# Improving a Helical Minibinder Against Arsenate Reductase, One Mutant at a Time

The surface covered here is mostly positively charged: arginines and lysines crowd around a small greasy patch, with a few acidic residues among them. It belongs to a bacterial arsenate reductase, an enzyme that converts arsenate to arsenite. The binder is a 68-residue minibinder that lays two helices across it. Every structure and every binding effect below was computed by a model, not measured in a laboratory.

Target sequence: MSQAKIYYNPRCSKSRATLKLLQEQGVEVETINYLENPPTSEELDNICQGLGIEPIALIRTKEKRFSELGLSISQPLSREKWFEIMIQNPILIERPIVVYQNKVVLGRPPENVLDILK

Starting binder sequence: SQRALNLLDLLTRQGFDTLGDDYVEELYENGARMSRREKRRAMRRMMREMRAHRREMEAERAAILAAQ

Computed backbone of the complex, before any changes:
Amino acid sequence: MSQAKIYYNPRCSKSRATLKLLQEQGVEVETINYLENPPTSEELDNICQGLGIEPIALIRTKEKRFSELGLSISQPLSREKWFEIMIQNPILIERPIVVYQNKVVLGRPPENVLDILK
Amino acid sequence: SQRALNLLDLLTRQGFDTLGDDYVEELYENGARMSRREKRRAMRRMMREMRAHRREMEAERAAILAAQ
Repeated sequence: MSQAKIYYNPRCSKSRATLKLLQEQGVEVETINYLENPPTSEELDNICQGLGIEPIALIRTKEKRFSELGLSISQPLSREKWFEIMIQNPILIERPIVVYQNKVVLGRPPENVLDILK
Repeated sequence: SQRALNLLDLLTRQGFDTLGDDYVEELYENGARMSRREKRRAMRRMMREMRAHRREMEAERAAILAAQ
């Protein structure tokens, strides 16, 4: 039985709306507060591949934490280094992320989640 | 390169979303105890940050193009 997974911040309105849409569709959903339980590097790599993006594009670069760390969008860091930064600073991770049946979407806007439910 | 420009466009949009999220989340958490003046100041701050973000992204784009 397939279960959706949502990486979710309860303070984020788009996270709450995306979760609500999944539940309204009758989808069984595992919720992960990524601020408390960040994804592993392998999970982040799978997420980026599923979204078709480079790791920097999963980072909320306008979060204060990004500048506090002295980072810039043009830094030539490896994929693995960007993942380490996200794991150590999970506030930087873009949300919500939905994984279902090997497909990945960002719930921005929340209605994107309907595309992977078919 | 075109790859760098495509990434910059994506990060430009994402930055606006982050700044908008910050404003909305501030109102969600604190809005009940904020005056109309405080809410207006928060909105103006967000708008200033968005303009600054646009300028930063425009400068980055110009630098990429000049390096070609």

In the starting model, binder helix 1 did most of the work. Its L7, L10 and L11 covered target I56, A57 and I73, while its acidic D17, D21, E25 and E29 paired with target K14, R11, R60, R95 and R108. Helix 2 added H53 and E56, both at target K62. Each mutant below was compared with the parent sequence, meaning the best design up to that point.

## 1. E56P/E60Y

Both mutations fell in binder helix 2. E56 formed a salt bridge with target K62, while E60 had no steady contact with the target.

Upon E56P/E60Y, the complex with the target was predicted to form far less readily. The parent sequence stayed as it was. The model could not place the mutant reliably, so its new contacts are unknown. Proline fits poorly inside a helix, which may have disturbed helix 2 as well as costing the charge at 56.

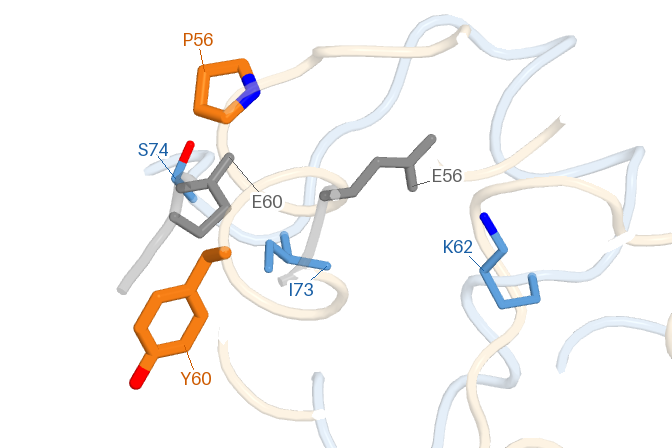
Binder mutations E56P and E60Y laid onto the parent pose, near target K62, I73 and S74; old side chains are gray, new ones orange and target residues blue. Dashes in these pictures mark polar contacts in a single prediction; the text counts only contacts that most of the models share.

## 2. D22L/V24Y

Binder D22, in helix 1, sat close to target E63, a pairing of like charges. V24, two residues on, made only slight contact with target S13.

My guess, going by the model, is that D22L/V24Y strengthens binding. Both mutations were carried into the parent sequence. L22 lightly brushed target R60, K62 and E63, while Y24 had no steady contact. Elsewhere, binder E60 now rested against target I73, and D17 came near target E94. Relief of the repulsion at E63 is a likely reason, though the two mutations were not separated.

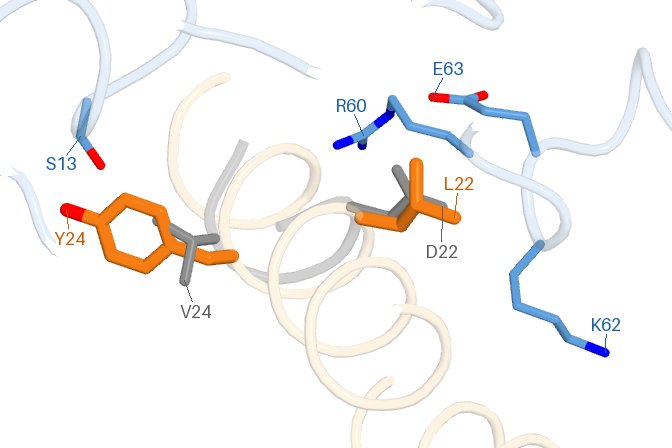
Binder mutations D22L and V24Y, near target S13, R60, K62 and E63.

## 3. L7F/D21G

In helix 1, binder L7 lay against target I56, and D21 held salt bridges with target K14, R60 and R108.

Change: L7F/D21G. Effect on the binder's predicted hold on the target: much looser. Neither mutation was kept. F7 still covered I56, but G21 touched nothing steadily, and binder M57 and E60 both lost their contact with target I73. Glycine has no charge to offer three basic residues, which probably hurt, though the part played by L7F is unknown.

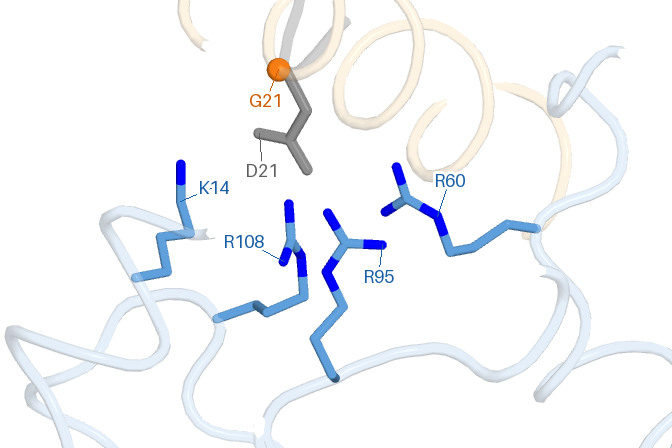
Binder mutation D21G, near target K14, R60, R95 and R108.

## 4. L22N/Y24D/M43Y

This mutant revisited two recently changed positions. Binder L22 grazed target R60, K62 and E63; Y24 and M43, the latter in helix 2, had no steady contact.

Upon L22N/Y24D/M43Y, the complex with the target was predicted to form far less readily, and the parent sequence was retained. No trustworthy placement emerged for the mutant. The parent's contacts at these positions were too slight to explain so large a drop.

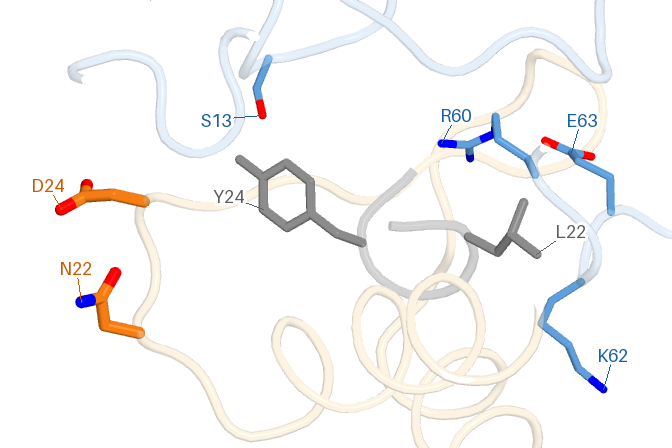
Binder mutations L22N and Y24D laid onto the parent pose, near target S13, R60, K62 and E63.

## 5. D17W/T18E/M57V

Binder D17 formed a salt bridge with target R108 while lying near the like-charged E94. T18 rested on target R60 and K62, and M57, in helix 2, covered target I73.

My guess, from the computed result, is that D17W/T18E/M57V weakens binding severely. The parent sequence did not change. The mutant's pose was too uncertain to read contacts from. Tryptophan cannot supply the negative charge that paired with R108, which may be part of the cause.

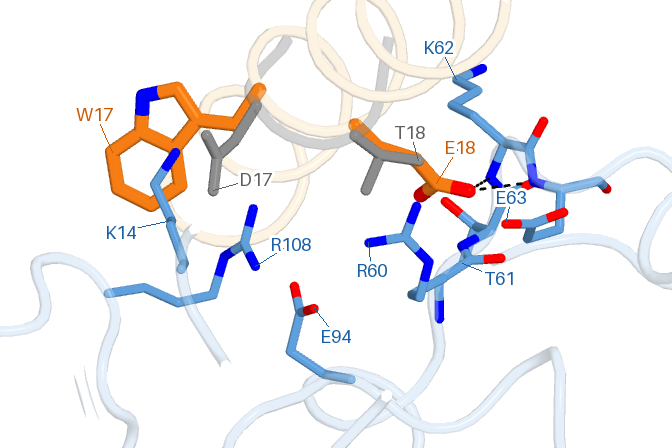
Binder mutations D17W and T18E, near target K14, R60, T61, K62, E63, E94 and R108.

## 6. L19P/L22Y

Both mutations lay in helix 1. Binder L19 sat against the side chain of target K62, and L22 lightly touched R60, K62 and E63.

Change: L19P/L22Y. Effect on the binder's predicted hold on the target: much looser. Both mutations were dropped. The model gave no dependable view of the new interface. A proline in the middle of the main binding helix is the likelier culprit, but L22Y was never tested alone.

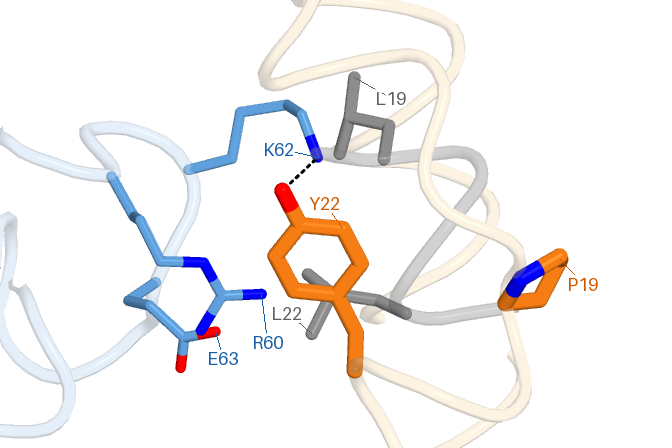
Binder mutations L19P and L22Y, near target R60, K62 and E63.

## 7. L11E/D21E

Binder L11 filled the greasy patch formed by target I56 and I73. D21 held its salt bridges with target K14, R60 and R108.

Upon L11E/D21E, the complex with the target was predicted to form far less readily, so the parent sequence stood. The new contacts could not be assigned with confidence. D21E kept the negative charge, whereas L11E set a charged group against two isoleucines, a plausible source of the loss.

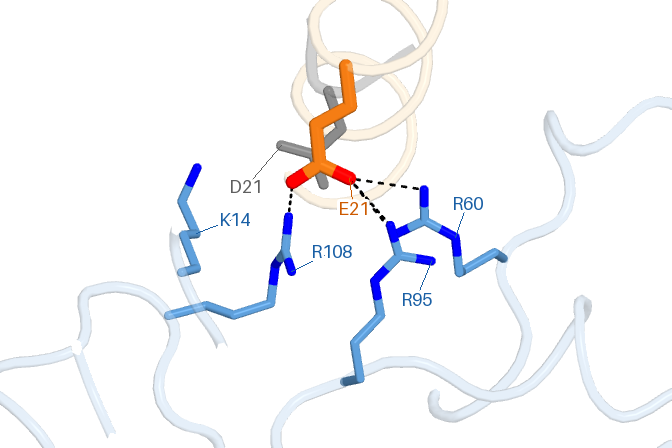
Binder mutation D21E, near target K14, R60, R95 and R108.

## 8. L7M/Q14Y

Binder L7 covered target I56. The side chain of Q14 hydrogen-bonded to the target's backbone at A57 and I59.

My guess, following the model, is that L7M/Q14Y weakens binding by a wide margin. The parent sequence was kept. Where the new side chains settled is unclear. Tyrosine is bulkier than glutamine and may not have fitted beside that backbone; L7M was the gentler swap, but its share is unknown.

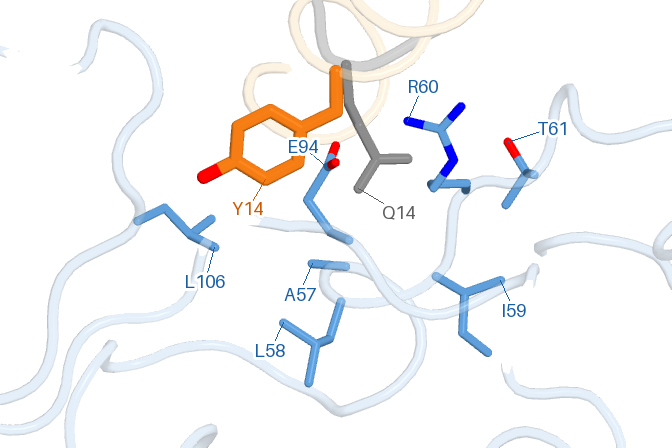
Binder mutation Q14Y, near target A57, L58, I59, R60, T61, E94 and L106.

## 9. L7Y/D17N/E29R

Three helix 1 positions changed. Binder L7 covered target I56, D17 paired with target R108 near E94, and E29 formed a salt bridge with target R11.

Change: L7Y/D17N/E29R. Effect on the binder's predicted hold on the target: much looser. None of the three was carried forward, and the mutant's pose could not be trusted. E29R would have put a positive charge where the parent met R11 with a negative one, so repulsion probably contributed.

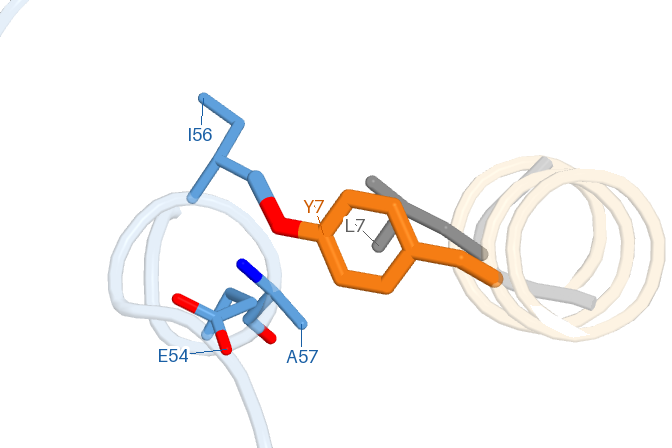
Binder mutation L7Y, near target E54, I56 and A57.

## 10. R3H/L8V

Near the start of helix 1, binder R3 formed a salt bridge with target E54, and L8 made light contact with target I73.

Upon R3H/L8V, the complex with the target was predicted to form less readily, a plain loss rather than a collapse. The parent sequence remained. H3 only skimmed E54, V8 lost its contact, and binder D21 no longer paired with target R60. Histidine is mostly uncharged at neutral pH, so it was probably a weaker partner for E54.

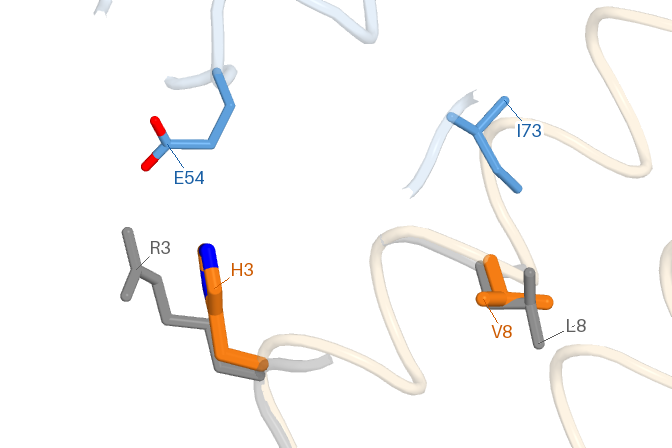
Binder mutations R3H and L8V, near target E54 and I73.

## 11. L10M/L11R/L19T

Three helix 1 leucines changed. Binder L10 lightly touched target I53 and A57, L11 covered I56 and I73, and L19 lay against K62.

My guess, on the model's evidence, is that L10M/L11R/L19T weakens binding drastically. The parent sequence was unchanged. No reliable contacts were available for the mutant. As with L11E, a charged side chain facing I56 and I73 is a reasonable suspect, though three mutations came together.

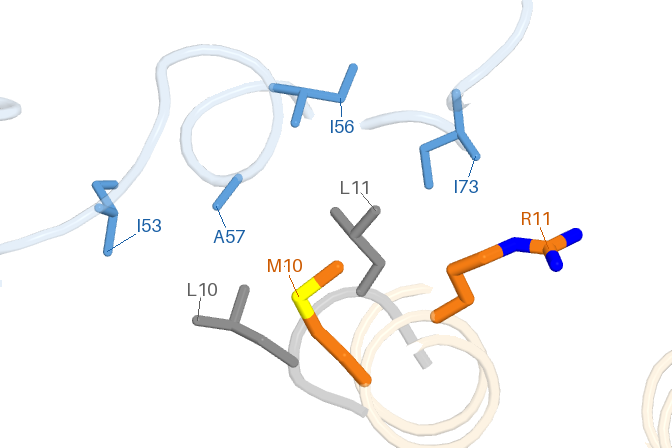
Binder mutations L10M and L11R, near target I53, I56, A57 and I73.

## 12. L19K/L22M

Binder L19 rested against target K62, and L22 brushed R60, K62 and E63.

Change: L19K/L22M. Effect on the binder's predicted hold on the target: much looser. Both mutations were discarded, and the model left the new arrangement unresolved. L19K brought a positive charge towards K62, so like charges may have pushed the surfaces apart.

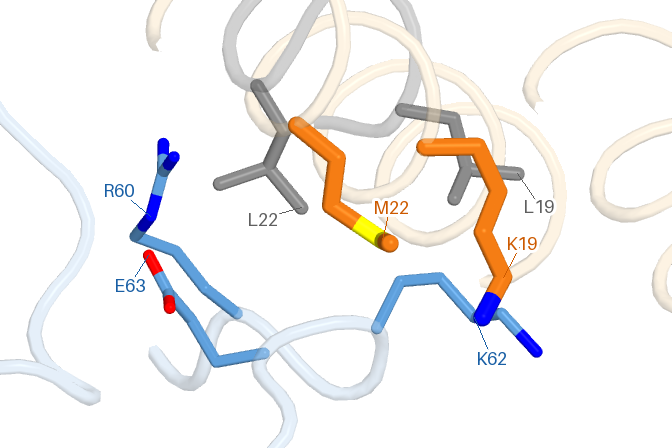
Binder mutations L19K and L22M laid onto the parent pose, near target R60, K62 and E63.

## 13. Q14K/M43R

Binder Q14 used its side chain to hydrogen-bond with the target's backbone at A57 and I59. M43, in helix 2, had no steady contact.

Upon Q14K/M43R, the complex with the target was predicted to form more readily, and both mutations joined the parent sequence. Binder K14 kept the hydrogen bond to the A57 backbone, lay against A57 and gained a salt bridge with target E94. R43 still touched nothing steadily. The new charge pair at E94 is the likely reason, although M43R was not tested separately.

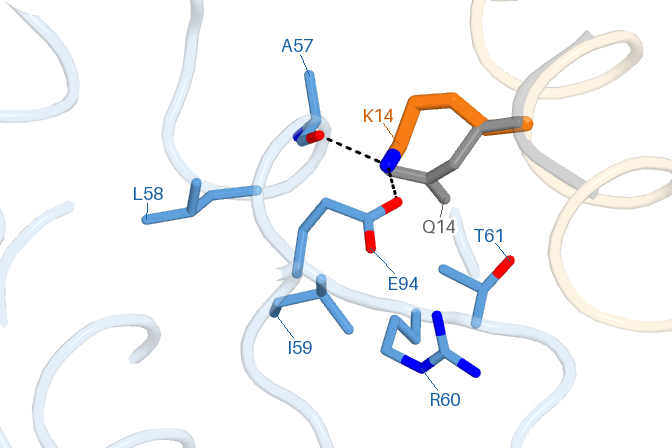
Binder mutation Q14K, near target A57, L58, I59, R60, T61 and E94.

## 14. K14H/M57W

The newly installed binder K14 bonded to the A57 backbone and paired with target E94. M57, in helix 2, covered target I73.

My guess, according to the model, is that K14H/M57W weakens binding greatly. The parent sequence kept K14 and M57. The mutant's contacts could not be resolved. Histidine, mostly neutral, would be a poorer partner for E94, but M57W may also have done harm.

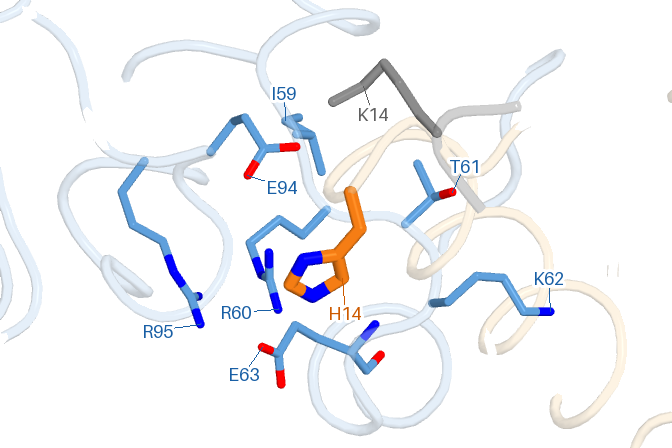
Binder mutation K14H laid onto the parent pose, near target I59, R60, T61, K62, E63, E94 and R95.

## 15. D17E/G20E/E60L

Binder D17 paired with target K14 and R108 while sitting near the like-charged E94. G20 had no steady contact, and E60, in helix 2, lay against target I73.

Change: D17E/G20E/E60L. Effect on the binder's predicted hold on the target: tighter. All three mutations entered the parent sequence. E17 kept its salt bridge with R108 but not the one with K14, E20 touched nothing steadily, and L60 still covered I73. A greasy leucine suits an isoleucine better than a charged glutamate does, which may explain the gain; the mutations were not tested apart.

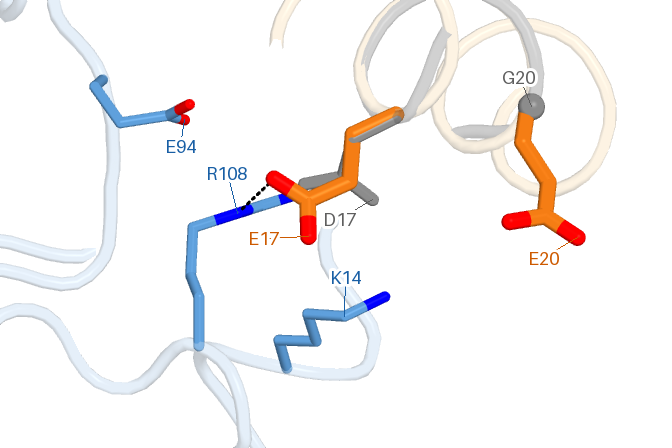
Binder mutations D17E and G20E, near target K14, E94 and R108.

## 16. L11V/L19V/L60F

Binder L11 covered target I56 and I73, L19 lay against K62, and L60 covered I73.

Upon L11V/L19V/L60F, the complex with the target was predicted to form less readily, again a plain loss. The parent sequence was retained. V11 kept I73 but lost I56, while V19 and F60 held their parents' contacts. Valine is shorter than leucine, which probably left I56 less well covered.

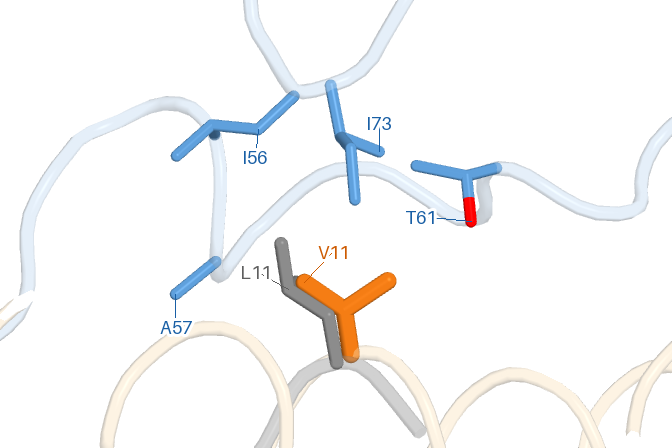
Binder mutation L11V, near target I56, A57, T61 and I73.

## What this target wants from a binder

The best design overall was the fifteenth mutant, which carried D17E, G20E, D22L, V24Y, Q14K, M43R and E60L. It was predicted to bind far better than the starting design, though whether it truly binds is unknown.

Final binder sequence: SQRALNLLDLLTRKGFETLEDLYYEELYENGARMSRREKRRARRRMMREMRAHRREMEALRAAILAAQ

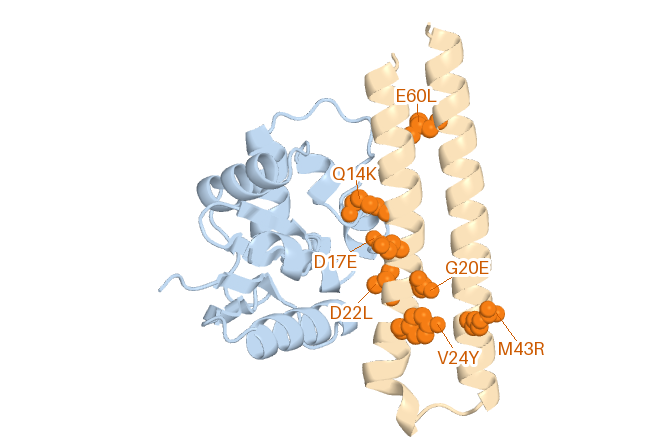
The whole final complex, with the target in pale blue, the binder in pale orange and the side chains that differ from the start as orange spheres.

The predictions favor a greasy strip on the binder facing target I56 and I73. Leucine served best at 11: glutamate, arginine and valine all appeared in losing mutants. Leucine at 7 and methionine at 57 also outlasted every mutant that replaced them, and leucine at 60 arrived with a gain. Leucine at 19, against K62, is worth keeping too, since proline, threonine, lysine and valine all came with losses.

Around that strip, the predictions favor acidic side chains facing the target's basic residues: D21 towards K14, R60 and R108, a glutamate at 17 towards R108, E29 towards R11 and E56 towards K62. Position 14 favors a lysine that reaches both the A57 backbone and E94; tyrosine and histidine fared badly there. At 22, leucine did better than the original aspartate beside E63.

The things to avoid are prolines within the helices, charges against the isoleucines, and loss or reversal of the acidic contacts. Most of these lessons come from mutations made together, so they remain likely rather than settled. The contributions of Y24, E20 and R43, which had no steady contact with the target, are still unexplained.